Engineer: The target is a zinc ribbon domain-containing protein from the Bacillus cereus group, possibly just one domain of it. The site combines a helical surface, bearing hydrophobic and acidic side chains, with nearby acidic loops.

The target sequence: MQEDISLRLSSCMKCGNDDFSDIATHCKKCGTYLYNPCADSDNLCHHVNPPDAYYCELCGSETFLLLESAEQAQMDPADFVAMQLSGV

The starting design, an 89-residue minibinder: SKNMLKKRIRFWIEVLKTFLPPVIELAKEKGGKDKKALELIEEVEELIRKYEEVVKDEGLSEKELERALRDARRDFRRAKRKYFRIKNQ

Folding the sequences together gives this model.
């Protein structure tokens, strides 16, 4: 069963493509999943989070949206670590 | 592309390097005797070395670099979890 489309990102978190069919679960340009799951380090939480959430609403782990955003060089590593250690 | 994957891995190398001083300070806060805090320092240093070698290796395939990126993400998150377990003990 597909996830609720209201949770689907409006654009691909990896490549920025925003041309999706109504049934799409993966980006046709790069294959990236179009939803925002928890990125739990033990891979035990699989919750799909809202498309603007940087932290999982169930367990507090980072989401893939946060990780992809930080990796695209949008965030200074010092700012990322400060954020991570503040408990946010 | 291989260059974009290596750029992403370099982000995690810099994150690990930036994380190391807070880990060292945690070990000092625990009096320098907490075995898990000292082991975490060594773990972070080893991770930095590991991913610096990955970025330097011209022979790795795109799939190997993609796996290395996933591993870097996981390794940092697990190290952070250990940091907080030690801090909260």

Analyst: The binder meets that site with helices 1 and 3. All structures and outcomes here are model predictions, untested by experiment.

Engineer: Take R8K+F76V. Binder Arg8 forms salt bridges with target Glu68 and Glu71, and binder Phe76 rests on target Phe80 and Gln84. Does this strengthen or weaken the complex?

Analyst: The prediction is that it weakens it, and the variant has no reliable placement. Lysine keeps the charge, while valine is small and suits helices poorly, so valine may be the liability, though the two aren't separated.

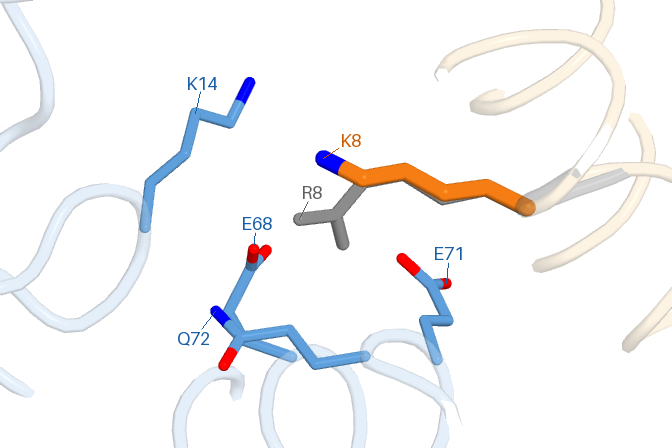
R8K overlaid on the earlier pose near target Glu68 and Glu71, with the old side chain gray, the new one orange and target residues blue. These views use one predicted model apiece and draw its polar contacts as dashes; the text follows the consensus of the predictions, so the two can differ.

Engineer: In F11P+E14I, binder Phe11 lies against target Ala70, Glu71, Pro77 and Phe80, and binder Glu14 touches target Pro77. Is binding diminished?

Analyst: Yes, predicted binding is diminished, with no dependable pose. Proline removes a broad aromatic contact and probably disrupts helix 1, which could mask any effect of isoleucine.

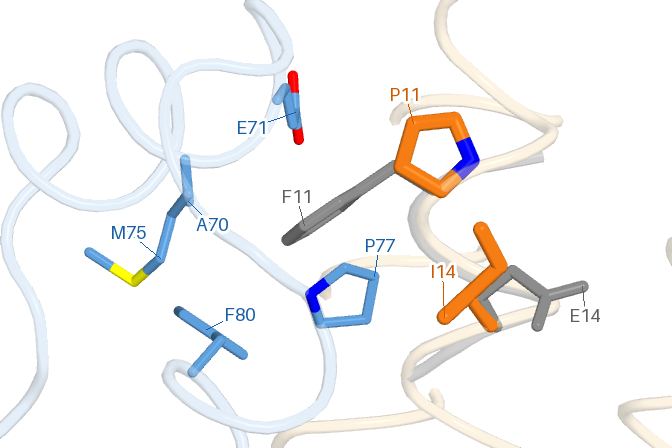
F11P+E14I overlaid on the earlier pose near target Glu71, Pro77 and Phe80.

Engineer: What would you expect from W12Y+T18V? Binder Trp12 covers target Leu67, Glu71 and Phe80 and hydrogen-bonds to that glutamate. Binder Thr18 touches target Ala78 and Val81.

Analyst: Probably weaker binding; the model can't place it confidently. Valine resembles threonine in shape, so I suspect tyrosine, whose smaller ring and differently placed donor may not reproduce tryptophan's fit.

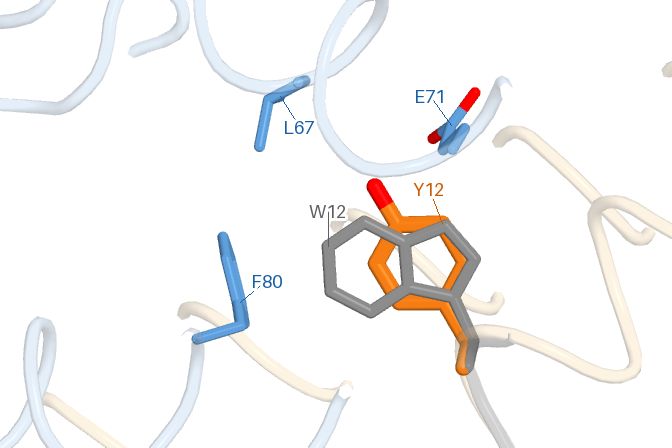
W12Y overlaid on the earlier pose near target Leu67, Glu71 and Phe80.

Engineer: F11Y+F19L+E66R changes binder Phe11 again, along with Phe19, which touches target Leu85, and Glu66, which has no lasting contact. Should it bind worse than the running best?

Analyst: Yes, it is predicted to bind worse, and its position is uncertain. Tyrosine's hydroxyl may sit badly in a largely nonpolar patch, but the smaller leucine or the charge reversal could also matter.

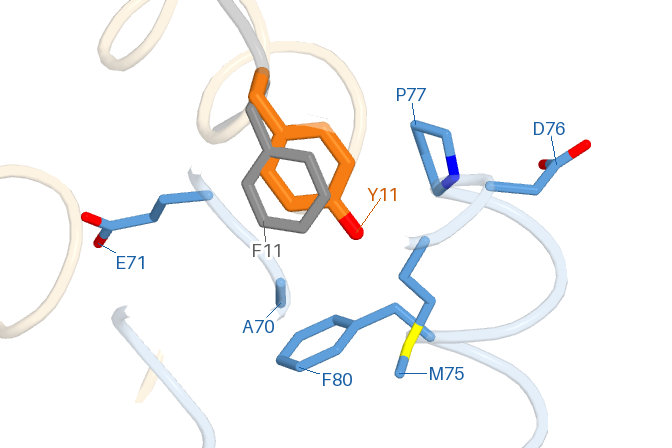
F11Y overlaid on the earlier pose near target Ala70, Met75, Pro77 and Phe80.

Engineer: W12R+P21S+K36E replaces the binder's tryptophan on target Leu67, Glu71 and Phe80, plus two residues without steady contacts. How would you describe its impact on binding?

Analyst: Negative, most likely, and no convincing complex emerges. Arginine could pair with target Glu71 but would probably cover the hydrophobic neighbors poorly. The other substitutions might affect the binder's fold.

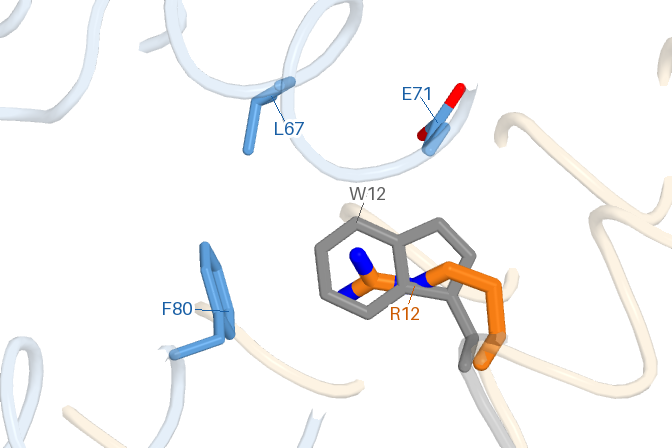
W12R overlaid on the earlier pose near target Leu67, Glu71 and Phe80.

Engineer: W12M+T18L+R77N changes binder Trp12 and Thr18 again, and also Arg77, which hydrogen-bonds to the backbone of target Ala39 and touches target Glu62. Stronger or weaker?

Analyst: Weaker in the model, without a trustworthy pose. Methionine lacks tryptophan's ring and donor, leucine adds bulk, and asparagine may be too short to reach the loop. Any could contribute.

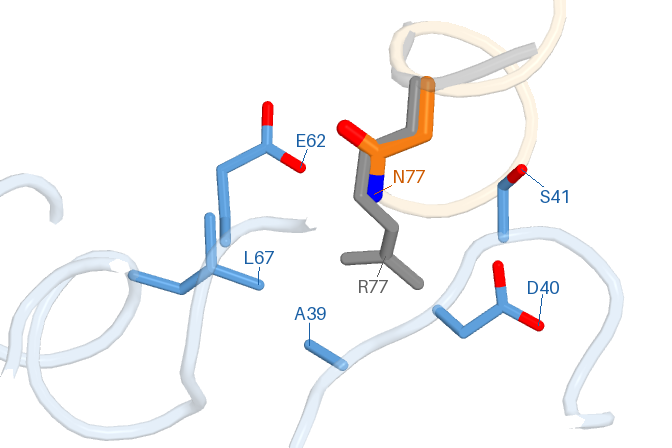
R77N overlaid on the earlier pose near target Ala39 and Glu62.

Engineer: In V15G+R73M+F84Y, binder Val15 sits on target Pro77, Phe80 and Val81. Binder Arg73 pairs with target Glu68 and Glu71, and binder Phe84 touches target Leu85. Is binding diminished?

Analyst: Yes, by prediction, and the docking is unresolved. Glycine gives up hydrophobic packing and tends to loosen helices, while methionine cannot form salt bridges. Both are plausible costs; tyrosine's share is unknown.

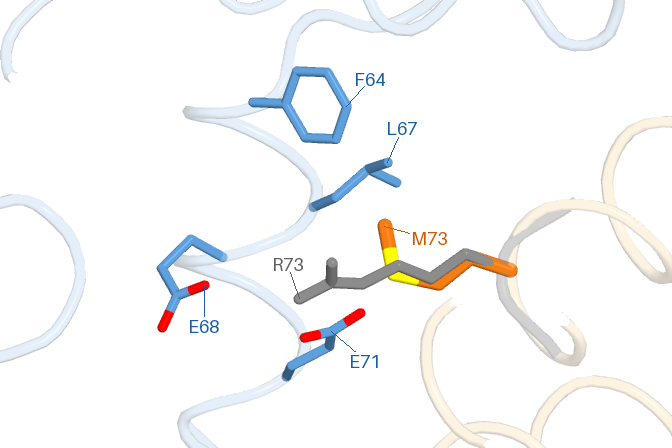
R73M overlaid on the earlier pose near target Glu68 and Glu71.

Engineer: R8K+P22T alters binder Arg8, beside target Glu68 and Glu71, and binder Pro22, on target Leu85. What do you expect?

Analyst: Much stronger predicted binding, so this becomes the running best. Binder Lys8 keeps the salt bridge to target Glu68 and leans on Glu71, while binder Thr22 still touches target Leu85.

Helix 1 also shifts its contacts. Binder Lys7, Phe11 and Thr18 gain target Gln74, Met75 and Pro77, respectively, while binder Phe11, Val15 and Phe19 lose target Pro77, Val81 and Leu85. Removing a proline may let the helix settle better, though neither substitution appears alone.

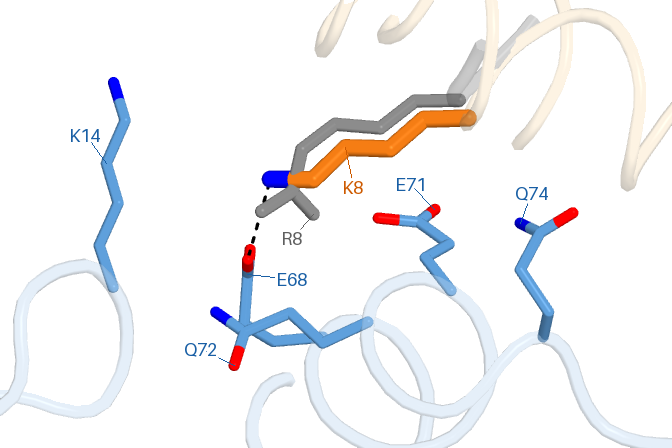
R8K beside target Glu68, Glu71 and Gln74.

Engineer: On that background, consider T18V+R77Q. Binder Thr18 touches target Pro77, Ala78 and Val81. Binder Arg77 bonds to the target's Ala39 backbone and now pairs with its Asp40 and Asp42. Should this bind worse than the running best?

Analyst: Yes, worse in the prediction. Binder Val18 keeps the same partners. Binder Gln77 retains the backbone bond, touches target Ser41 and hydrogen-bonds to target Glu62, while binder Arg81 gains a bond to that serine. Losing the aspartate salt bridges may be costly in this particular background.

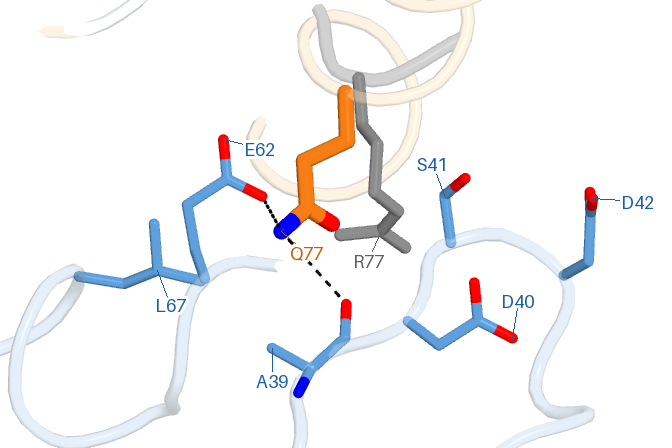
R77Q among target Ala39, Asp40, Ser41, Asp42 and Glu62.

Engineer: T18K+R77Y replaces the same binder threonine and arginine, with the same starting contacts. What is the impact?

Analyst: Strongly negative, most likely, with no credible placement. Lysine brings charge to a nonpolar patch, and tyrosine brings a rigid ring to a polar loop. Either mismatch could account for it.

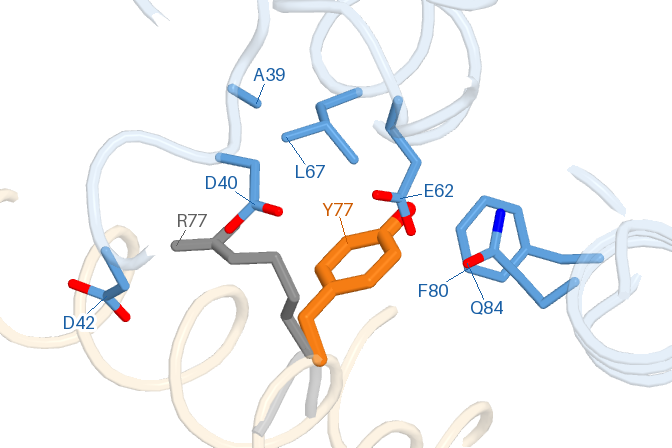
R77Y overlaid on the earlier pose near target Ala39, Asp40, Asp42 and Glu62.

Engineer: In R78K+K80L, binder Arg78 pairs with target Asp42. Binder Lys80 pairs with target Glu62 and hydrogen-bonds to target Gln84. Does the complex strengthen or weaken?

Analyst: It weakens greatly in the model, which finds no secure pose. R78K preserves charge, whereas leucine can make neither of Lys80's polar interactions, so K80L is the likelier cause.

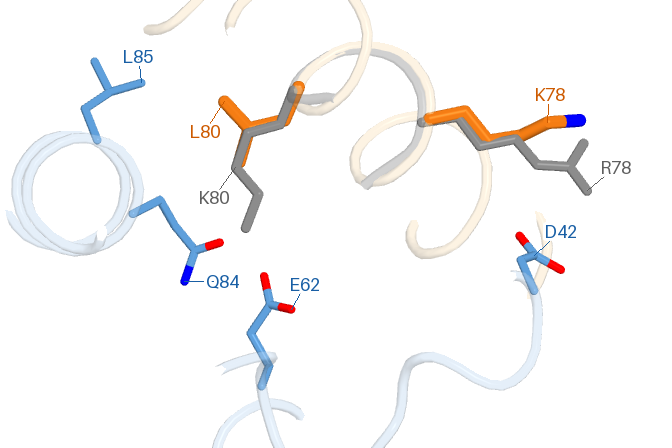
R78K+K80L overlaid on the earlier pose near target Asp42, Glu62 and Gln84.

Engineer: W12Y+F76L shrinks binder Trp12, on target Leu67, Glu71 and Phe80, and binder Phe76, on target Phe80 and Gln84. Is binding diminished?

Analyst: Yes, predicted binding falls sharply, and the arrangement is uncertain. Both substitutions reduce the surface available to target Phe80. W12Y has now appeared with different companions in poorer variants, which casts suspicion on it.

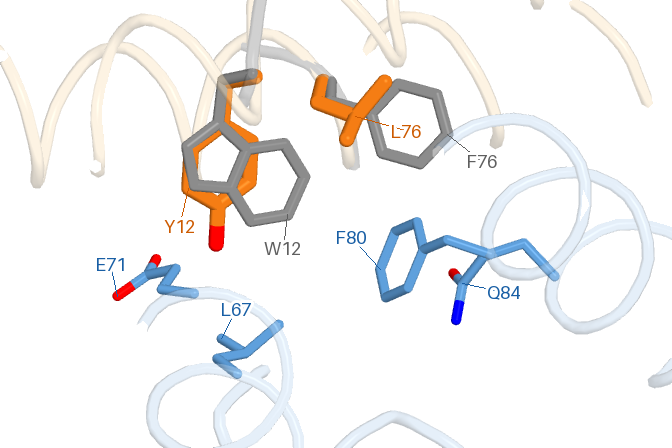
W12Y+F76L overlaid on the earlier pose near target Leu67, Glu71, Phe80 and Gln84.

Engineer: What do you expect of T18V+R81K+F84L? Binder Thr18 sits on target Pro77, Ala78 and Val81, binder Arg81 pairs with target Asp40, and binder Phe84 touches target Leu85 and Val88.

Analyst: Probably stronger binding, and it becomes the running best. Binder Val18 keeps threonine's partners, while Leu84 has no steady contact. Binder Lys81 pairs with target Asp40 and Asp42 and hydrogen-bonds to Ser41.

Binder Arg77 moves from target Asp40 toward Ala39, Ser41 and Glu62. Binder Arg78 loses its salt bridge, and binder Thr22 leaves target Leu85. Lysine's fit to the loop and valine's nonpolar surface may both help, but the credit can't be divided.

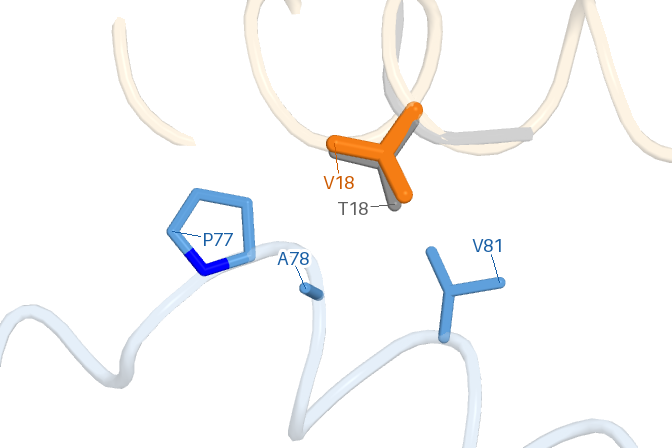
T18V beside target Pro77, Ala78 and Val81.

Engineer: Now F76M+R77Q. Binder Phe76 rests on target Phe80 and Gln84. Binder Arg77 bonds to the target's Ala39 backbone and touches its Ser41, Glu62 and Leu67. Should it bind worse than the running best?

Analyst: No, it is predicted to bind far better and becomes the running best. Binder Gln77 keeps the backbone bond, touches target Ser41 and hydrogen-bonds to target Glu62. Binder Arg78 regains target Asp42, though binder Lys80 loses its bond to target Gln84.

R77Q accompanied a decline earlier, but this time the arginine has no salt bridges to surrender, which may explain the difference. Binder Met76 makes no lasting contact, so the contacts don't reveal its contribution.

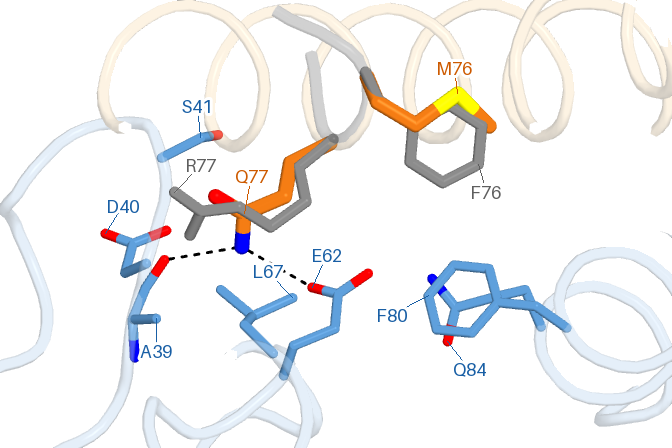
F76M+R77Q near target Ala39, Ser41, Glu62, Phe80 and Gln84.

Engineer: K8Y+Q77H replaces that binder glutamine, which holds target Ala39, Ser41 and Glu62, and binder Lys8, which pairs with target Glu68 and touches Glu71. How would you describe the impact?

Analyst: Very negative, most likely. Binder Tyr8 touches target Glu71 and Gln72 but offers Glu68 a hydrogen bond instead of a salt bridge. Binder His77 bonds to target Ser41 and Glu62 but misses the Ala39 backbone, and binder Lys81 loses its bond to the serine. The lost charge pairing and backbone bond may both matter.

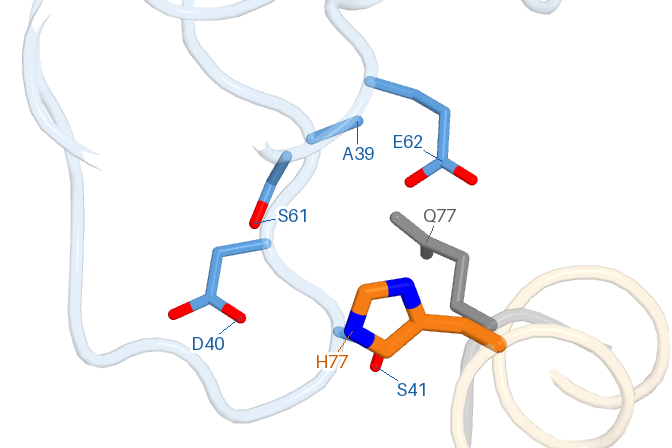
Q77H beside target Ala39, Ser41 and Glu62.

Engineer: K7E+W12Y+Q77R changes binder Lys7, on target Gln74, binder Trp12, on target Leu67, Glu71 and Phe80, and binder Gln77, at the loop. Does it strengthen or weaken the complex?

Analyst: It weakens the modelled complex severely, leaving no reliable pose. Arginine is tolerated at position 77 in earlier designs, so I suspect the lost tryptophan or the added negative charge near an acidic surface.

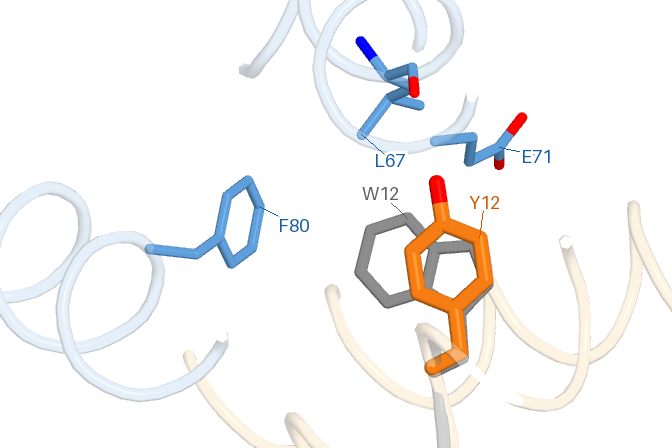
W12Y overlaid on the earlier pose near target Leu67, Glu71 and Phe80.

Engineer: Which design is best overall?

Analyst: The one carrying R8K+T18V+P22T+F76M+R77Q+R81K+F84L. It has a confidently modelled interface and is predicted to bind far better than the start.

Its sequence: SKNMLKKKIRFWIEVLKVFLPTVIELAKEKGGKDKKALELIEEVEELIRKYEEVVKDEGLSEKELERALRDARRDMQRAKKKYLRIKNQ

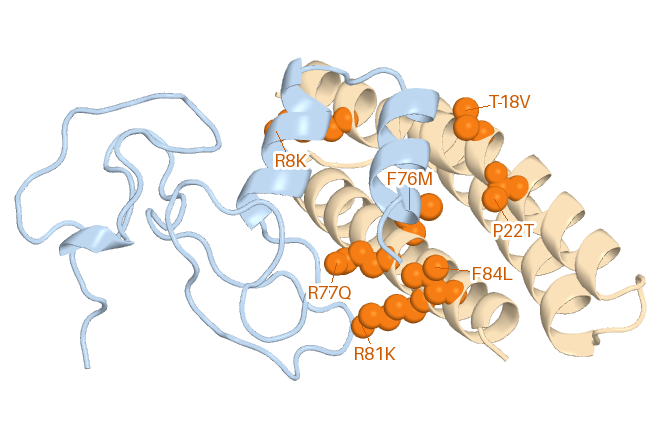
The final complex, with the target pale blue, the binder pale orange and side chains differing from the start as orange spheres.

Engineer: What does this target want from a binder?

Analyst: The predictions favor hydrophobic packing flanked by positive charge. On binder helix 1, Phe11, Trp12, Val15, Val18 and Phe19 cover the patch around target Leu67, Pro77, Phe80 and Val81. Trp12 also hydrogen-bonds to target Glu71, and every variant replacing it fares worse, though always alongside other substitutions.

Binder Lys8 and Arg73 meet the target's Glu68 and Glu71 region, binder Lys80 pairs with target Glu62, and binder Arg78 and Lys81 engage the Asp40 to Asp42 loop. With Met76 and Lys81 in place, binder position 77 suits glutamine, which reaches both the target's Ala39 backbone and Glu62. Binder positions 76 and 84 need not stay aromatic.

The predictions argue against proline or glycine in helix 1's contact face, charge on the hydrophobic patch, rings at binder position 77 and neutralizing binder positions 8, 73 or 80. Because the substitutions come in groups, each preference remains an inference.